Side-chain edits at a nanobody's interface with an InsJ-like helix-turn-helix domain

The starting design is a 120-residue nanobody that sits against the helices and neighbouring loops of its target, using mainly CDR2, CDR3 and part of its framework. The target is an insertion element IS150 protein InsJ-like helix-turn-helix domain-containing protein from Phyllobacteriaceae, possibly just one domain of it.

Target sequence: MPNQKPLTLKQAAGIAGVSPDTVARWCKRYGIGKQLHTKAPWRVDPDGLAIVAAGDAAALKEYGGSNQ

Starting nanobody: QVQLQESGGGLVQAGGSLRLSCAASGSVSRFDYSGWYRQAPGKQRELLASIFSSGFTSYADSVKDRFTISRDNAKNTVYLQINSLKPEDTAVYYCNSILLLDNDDLDKYWGQGTQVTVSS

Residues are numbered sequentially along each chain, not by an antibody scheme. All structures described here, and all gains and losses, are computational estimates rather than measurements.

In CDR2, F52, F56 and S58 cover a target helix at P46, D47, A50 and I51, while the binder's S54 hydrogen-bonds to target Q4. From the framework, L47 rests on target A53 and A54, and K64 forms a salt bridge with target D56. CDR3 lies along the target helix bearing K10, Q11, G14 and I15, and Y33 of CDR1 also meets that isoleucine. Each trial edits the best design so far and is compared with it.

Trial 1 combines F56G in CDR2 with L106P in CDR3, and the pair is predicted to be harmful. Beforehand, F56 lies against target D47 and I51, and L106 against target Q11 and G14; the variant cannot be placed with confidence. Glycine removes an aromatic surface, and proline restricts the backbone, so either edit could be responsible.

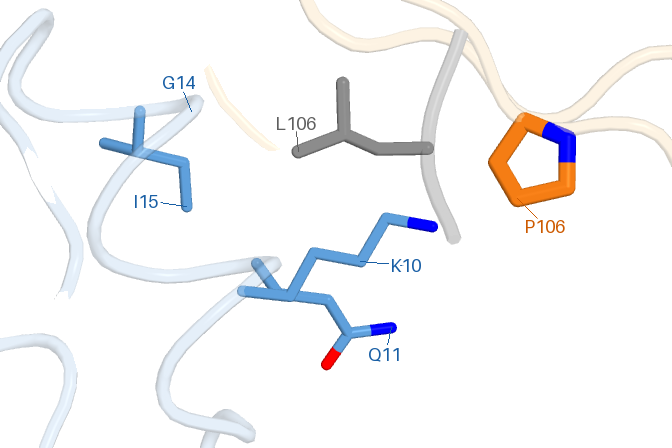
L106P laid onto the earlier design's pose, with the old side chain in gray, the new one in orange and target K10, Q11, G14 and I15 in blue. These views use one predicted model apiece and draw its polar contacts as dashes; the text goes by what most predictions agree on, which may be fewer bonds.

Trial 2, L100V in CDR3, comes out behind in the prediction. The leucine touches target L7 and Q11, whereas the valine's contacts are uncertain because no reliable pose emerges. Valine is shorter and branches closer to the backbone, which may fit less well among the starting design's other side chains.

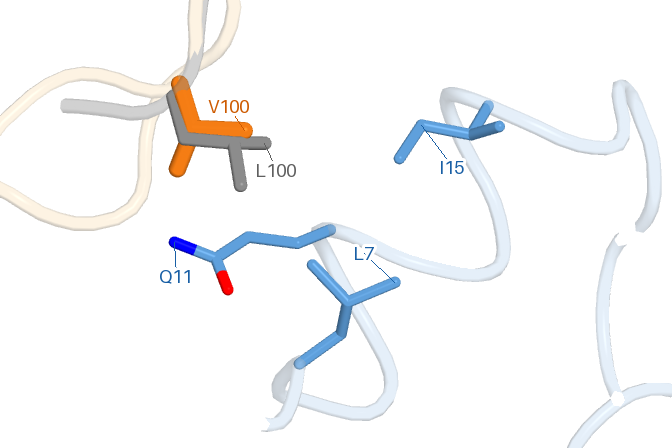
L100V with target L7, Q11 and I15.

In trial 3, the CDR2 edit S58I is predicted to weaken binding. Serine hydrogen-bonds to the backbone of target A50 and sits against A50 and I51. Isoleucine has no hydroxyl and is considerably bulkier. It may crowd this helix, although the modelled complex is too uncertain to show that.

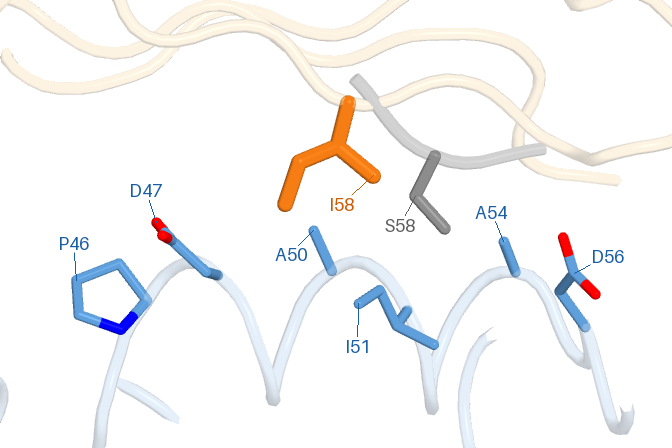
S58I with nearby target residues, including A50, I51 and A54.

Trial 4 makes L101N in CDR3, which is predicted to be harmful. L101 hydrogen-bonds to target Q11 through its backbone, and the variant has no dependable pose. Asparagine could in principle make the same bond, so the contacts do not explain the loss.

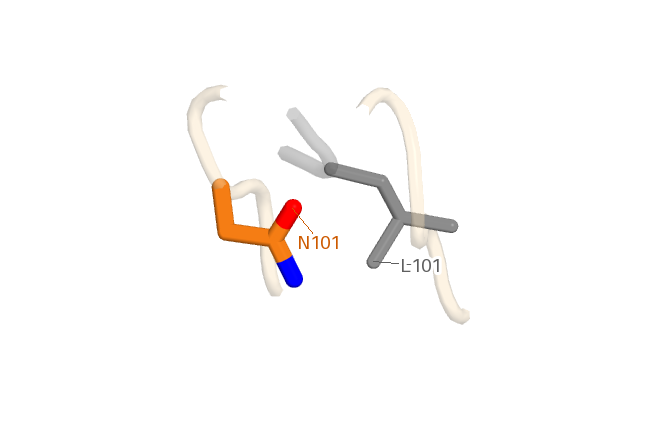
L101N laid onto the earlier design's pose, with no target residue close enough to be drawn.

Trial 5 makes L101Y at the same position and comes out ahead in the prediction. The backbone bond to target Q11 persists, and the changes appear nearby. Binder D102 gains a salt bridge with target K5, binder D104 gains a hydrogen bond to target T8, and binder L100 shifts from target L7 to I15. The tyrosine therefore seems to act indirectly, perhaps by altering how CDR3 lies. L101Y is carried forward.

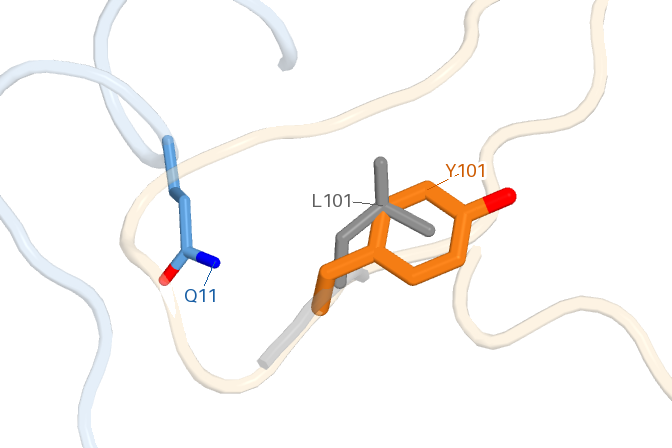
L101Y with target Q11.

In trial 6, L106N is predicted to weaken binding greatly. In the best design so far, this CDR3 leucine rests on target G14; with asparagine, the nanobody's placement is uncertain. A glycine leaves the surface of a helix exposed, and a nonpolar side chain plausibly covers that surface better than an amide that prefers water.

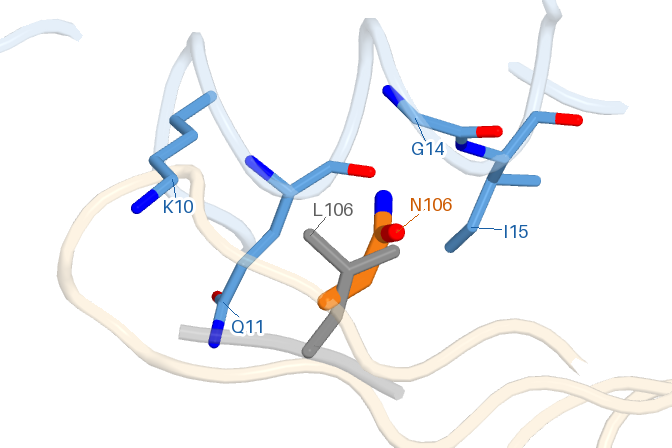
L106N laid onto the earlier design's pose, beside target K10, Q11, G14 and I15.

Trial 7 repeats L100V, now in the presence of Y101, and the edit again comes out behind in the prediction. Leucine contacts target Q11 and I15, while valine contacts target L7 and Q11. Giving up the hydrophobic contact with I15 may cost more than L7 returns in this setting. The best design so far keeps its leucine.

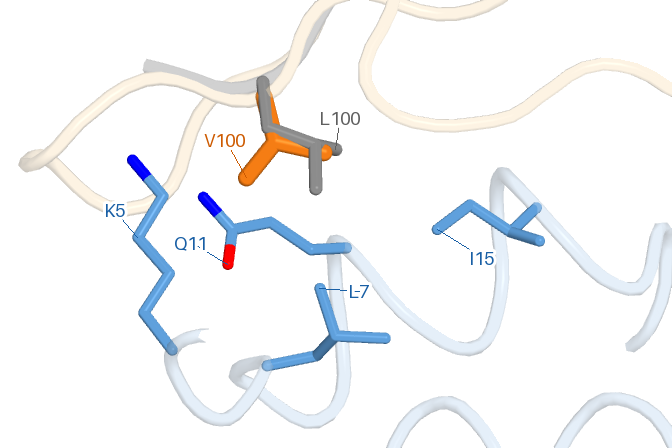
L100V with target K5, L7, Q11 and I15.

Trial 8 pairs F52L in CDR2 with L100V, and together they are predicted to strengthen binding. Before the edit, F52 touches target I15, P46 and A50; the smaller leucine touches P46 and D47. V100 again trades target I15 for L7, and binder S58 loses its hydrogen bond to target A50. Since L100V alone is unfavourable in the same background, the gain appears to depend on F52L, perhaps because leucine fits the start of the target helix better. Whether F52L would help without the valine is untested. Both edits are carried forward.

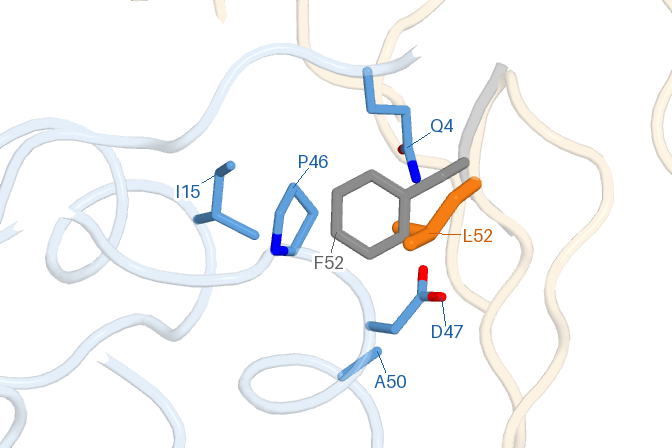
F52L with target Q4, I15, P46, D47 and A50.

Trial 9 introduces L52N and S53Y in CDR2, a combination predicted to be very harmful. L52 lies on target P46 and D47, while S53 only grazes target Q4, and neither replacement can be located reliably. Asparagine may be a poor partner for the nonpolar proline ring, or tyrosine may need more room than is available. The trial does not separate these effects.

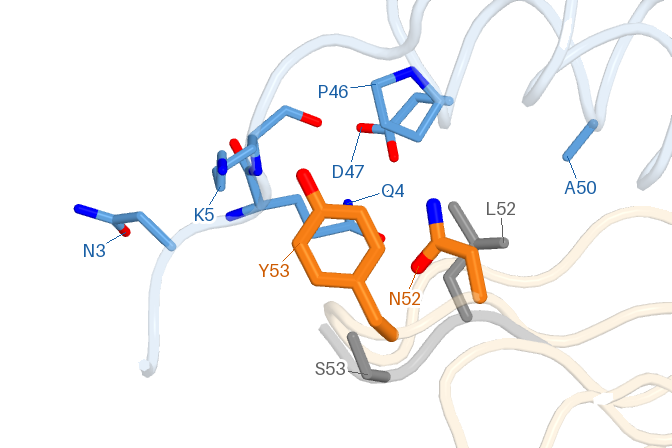
L52N and S53Y laid onto the earlier design's pose, near target residues including Q4, P46 and D47.

With S58G and L106V, trial 10 comes out far behind in the prediction. The original residues touch target A50 and G14, respectively, and the variant has no trustworthy pose. Both edits shorten a side chain that meets a helix, and glycine also makes the backbone more flexible. Lost packing at either site is a possible cause.

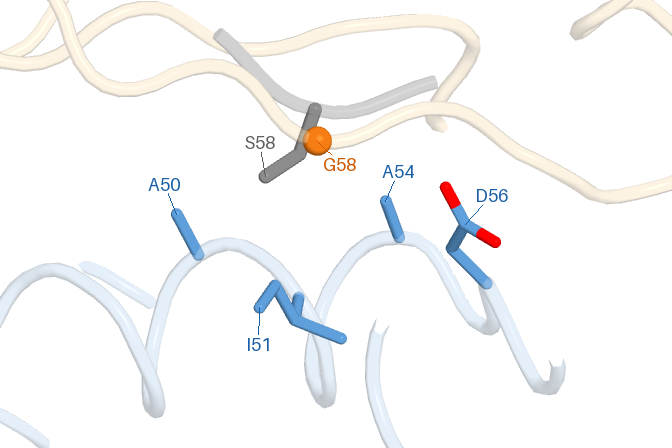
S58G with target A50, I51, A54 and D56.

Trial 11, S54I in CDR2, is predicted to weaken binding sharply. Serine both rests against target Q4 and hydrogen-bonds to it. An isoleucine side chain cannot form that bond and would bring nonpolar bulk to a polar partner, though where it would actually sit is unresolved.

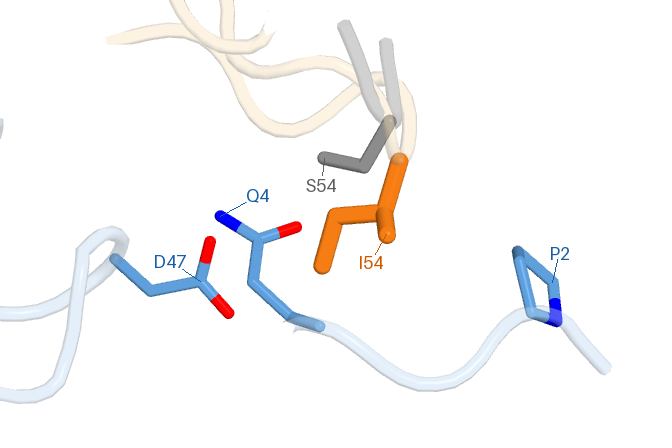
S54I with target P2, Q4 and D47.

Trial 12 makes S54G, which is also predicted to be very harmful. Glycine only brushes target M1 and Q4, and the hydrogen bond is gone. Because a larger and a smaller residue both fare badly, crowding alone is an unlikely explanation. The shared loss of the serine hydroxyl fits both results.

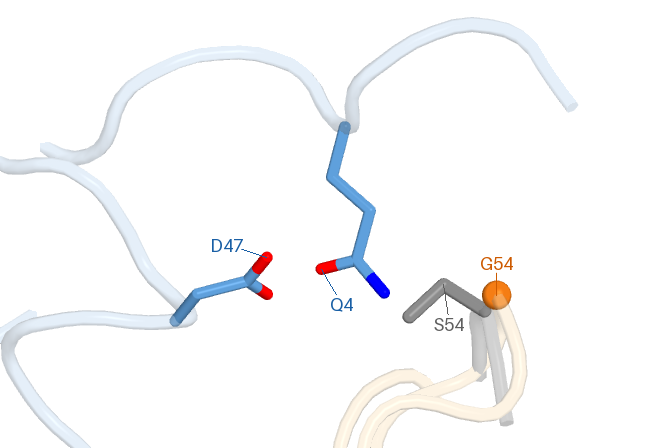
S54G with target Q4 and D47.

In trial 13, the CDR3 edit D104L comes out far behind in the prediction. Aspartate hydrogen-bonds to target T8 and lies against T8 and K10, whereas the leucine variant cannot be positioned confidently. A threonine hydroxyl and a positively charged lysine make a natural setting for a carboxylate, so leucine probably offers a similar shape with unsuitable chemistry.

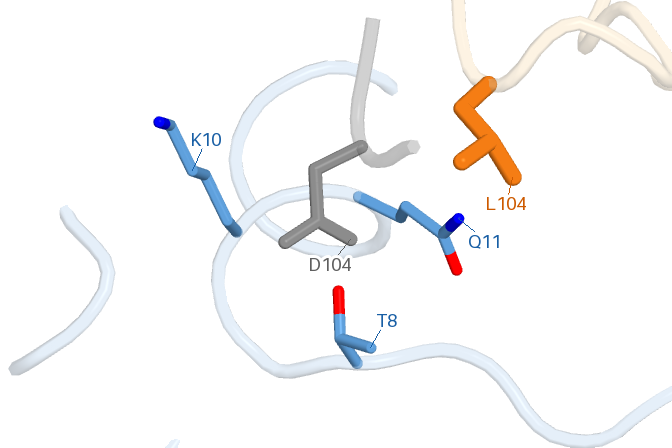
D104L laid onto the earlier design's pose, beside target T8, K10 and Q11.

Trial 14 combines Y33K in CDR1 with Y101S in CDR3 and is predicted to weaken binding greatly. Y33 leans on target I15, and the backbone of Y101 bonds to target Q11; the new contacts are uncertain. Lysine would bring a charge to a hydrophobic contact, while serine might undo the loop arrangement that accompanies Y101. Neither can be singled out.

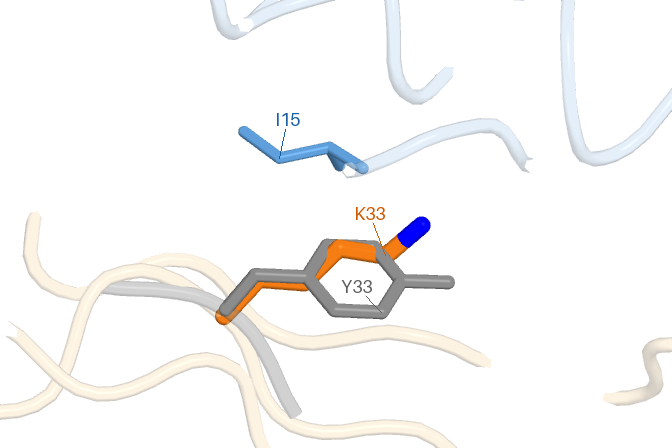
Y33K laid onto the earlier design's pose, beside target I15.

The edits of trial 15, Y33D and S58N, are together predicted to be very harmful. They replace the residues touching target I15 and A50, respectively, and leave no convincing pose. Aspartate is a poor substitute for an aromatic ring against isoleucine, and asparagine may be too large or too polar beside the alanine. Either could account for the result.

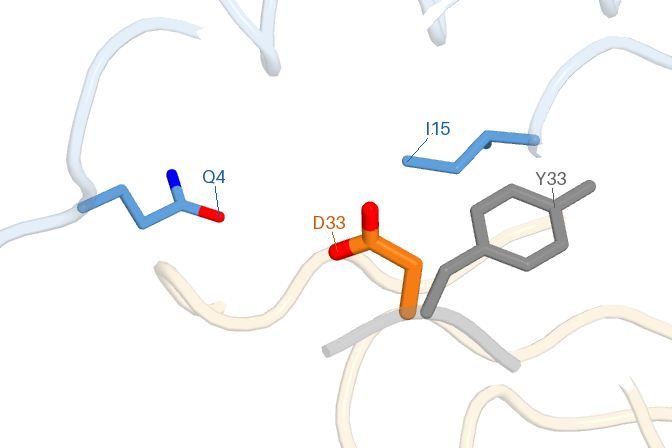
Y33D laid onto the earlier design's pose, beside target Q4 and I15.

Trial 16 makes L52K and falls far behind in the prediction. Leucine contacts target P46 and D47. Lysine might seem a good partner for that aspartate, but no reliable pose supports such a pairing. The likelier reading is that this position needs compact nonpolar packing more than an opposite charge.

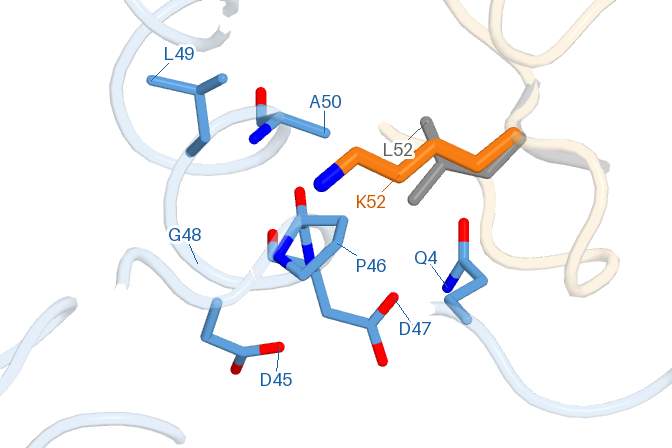
L52K laid onto the earlier design's pose, near target residues including D45, P46, D47 and A50.

In trial 17, Y33L and the CDR2 edit Y59N are predicted to weaken binding by a large margin. Y33 meets target I15, and Y59 bonds through its backbone to target D56; the variant's placement is doubtful. Leucine remains hydrophobic and asparagine retains the backbone groups, so these contacts offer no simple explanation. The size or shape of either ring may matter.

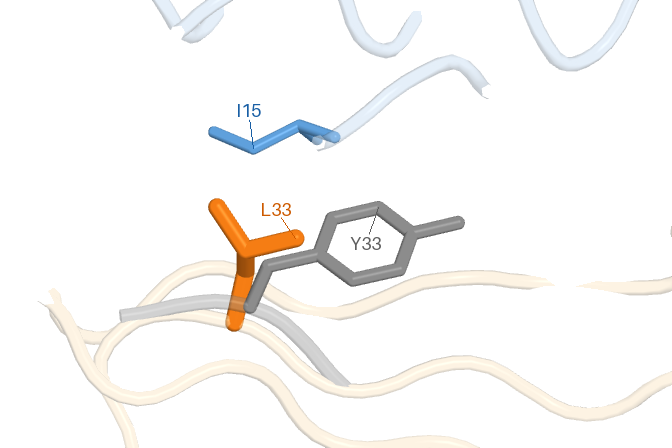
Y33L laid onto the earlier design's pose, beside target I15.

Trial 18, F56K in CDR2, is predicted to be very harmful. Phenylalanine spans target D47 and I51, and with lysine the complex is no longer confidently modelled. As at binder position 52, a nearby aspartate is not enough to make a positive charge useful. The broad nonpolar contact with target I51 probably counts for more.

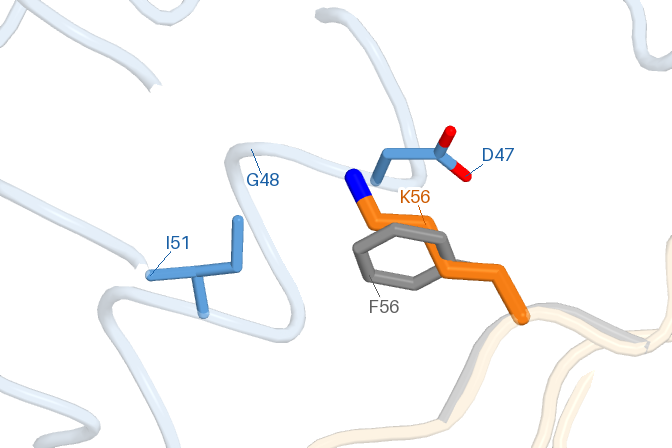
F56K laid onto the earlier design's pose, beside target D47, G48 and I51.

Trial 19, S58A in CDR2, is predicted to be helpful. Serine at this stage touches target A50 without its former hydrogen bond, whereas alanine contacts both A50 and I51. In the framework, D61 gains packing against target A57, and K64 against target D56. Removing a hydroxyl that no longer bonds to the target may let this face settle closer, with a methyl group fitting where isoleucine seems too bulky. The edit is kept.

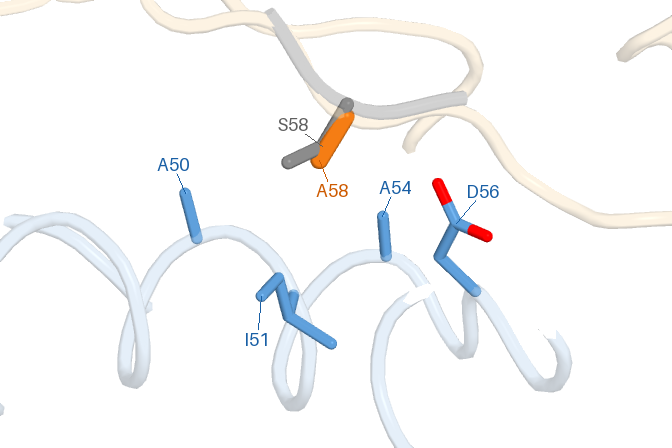
S58A with target A50, I51, A54 and D56.

The best design overall carries F52L, S58A, L100V and L101Y. It comes out far ahead of the starting design in the prediction, and its interface is modelled with confidence.

Final nanobody: QVQLQESGGGLVQAGGSLRLSCAASGSVSRFDYSGWYRQAPGKQRELLASILSSGFTAYADSVKDRFTISRDNAKNTVYLQINSLKPEDTAVYYCNSILVYDNDDLDKYWGQGTQVTVSS

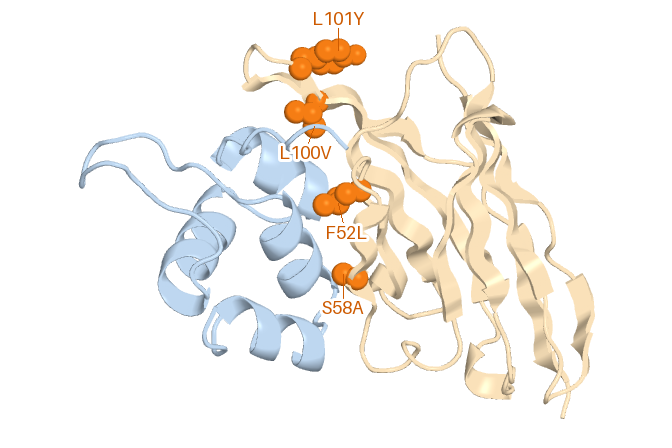
The whole final complex, with the target in pale blue, the binder in pale orange and the side chains that differ from the start as orange spheres.

Against the target helix that begins at P46, the predictions favor nonpolar binder side chains of well-matched size: leucine at 52 against target P46 and D47, phenylalanine at 56 over target D47 and I51, and alanine at 58 against target A50 and I51. The binder's L47 extends this surface to target A53 and A54, while its K64 and the backbone of Y59 hold target D56.

On the helix bearing target Q11, G14 and I15, the favored binder places Y33 and I98 against the isoleucine and L106 over the glutamine and glycine. Tyrosine is preferred at binder position 101, apparently for its effect on the surrounding loop, and valine at 100 is favored only in combination with L52. The target's N-terminal loop calls for polar partners: serine at binder position 54 for target Q4, aspartate at 102 for target K5 and aspartate at 104 for target T8.

The predictions argue against lysine at binder positions 52 and 56, a bulky residue at 58, asparagine at 101 or 106, and removal of the hydrogen-bonding side chains at 54 and 104. Replacing Y33 also looks risky, although that evidence comes only from paired edits. Overall, they favor close nonpolar packing on the two helices, bordered by specific polar contacts with the loops.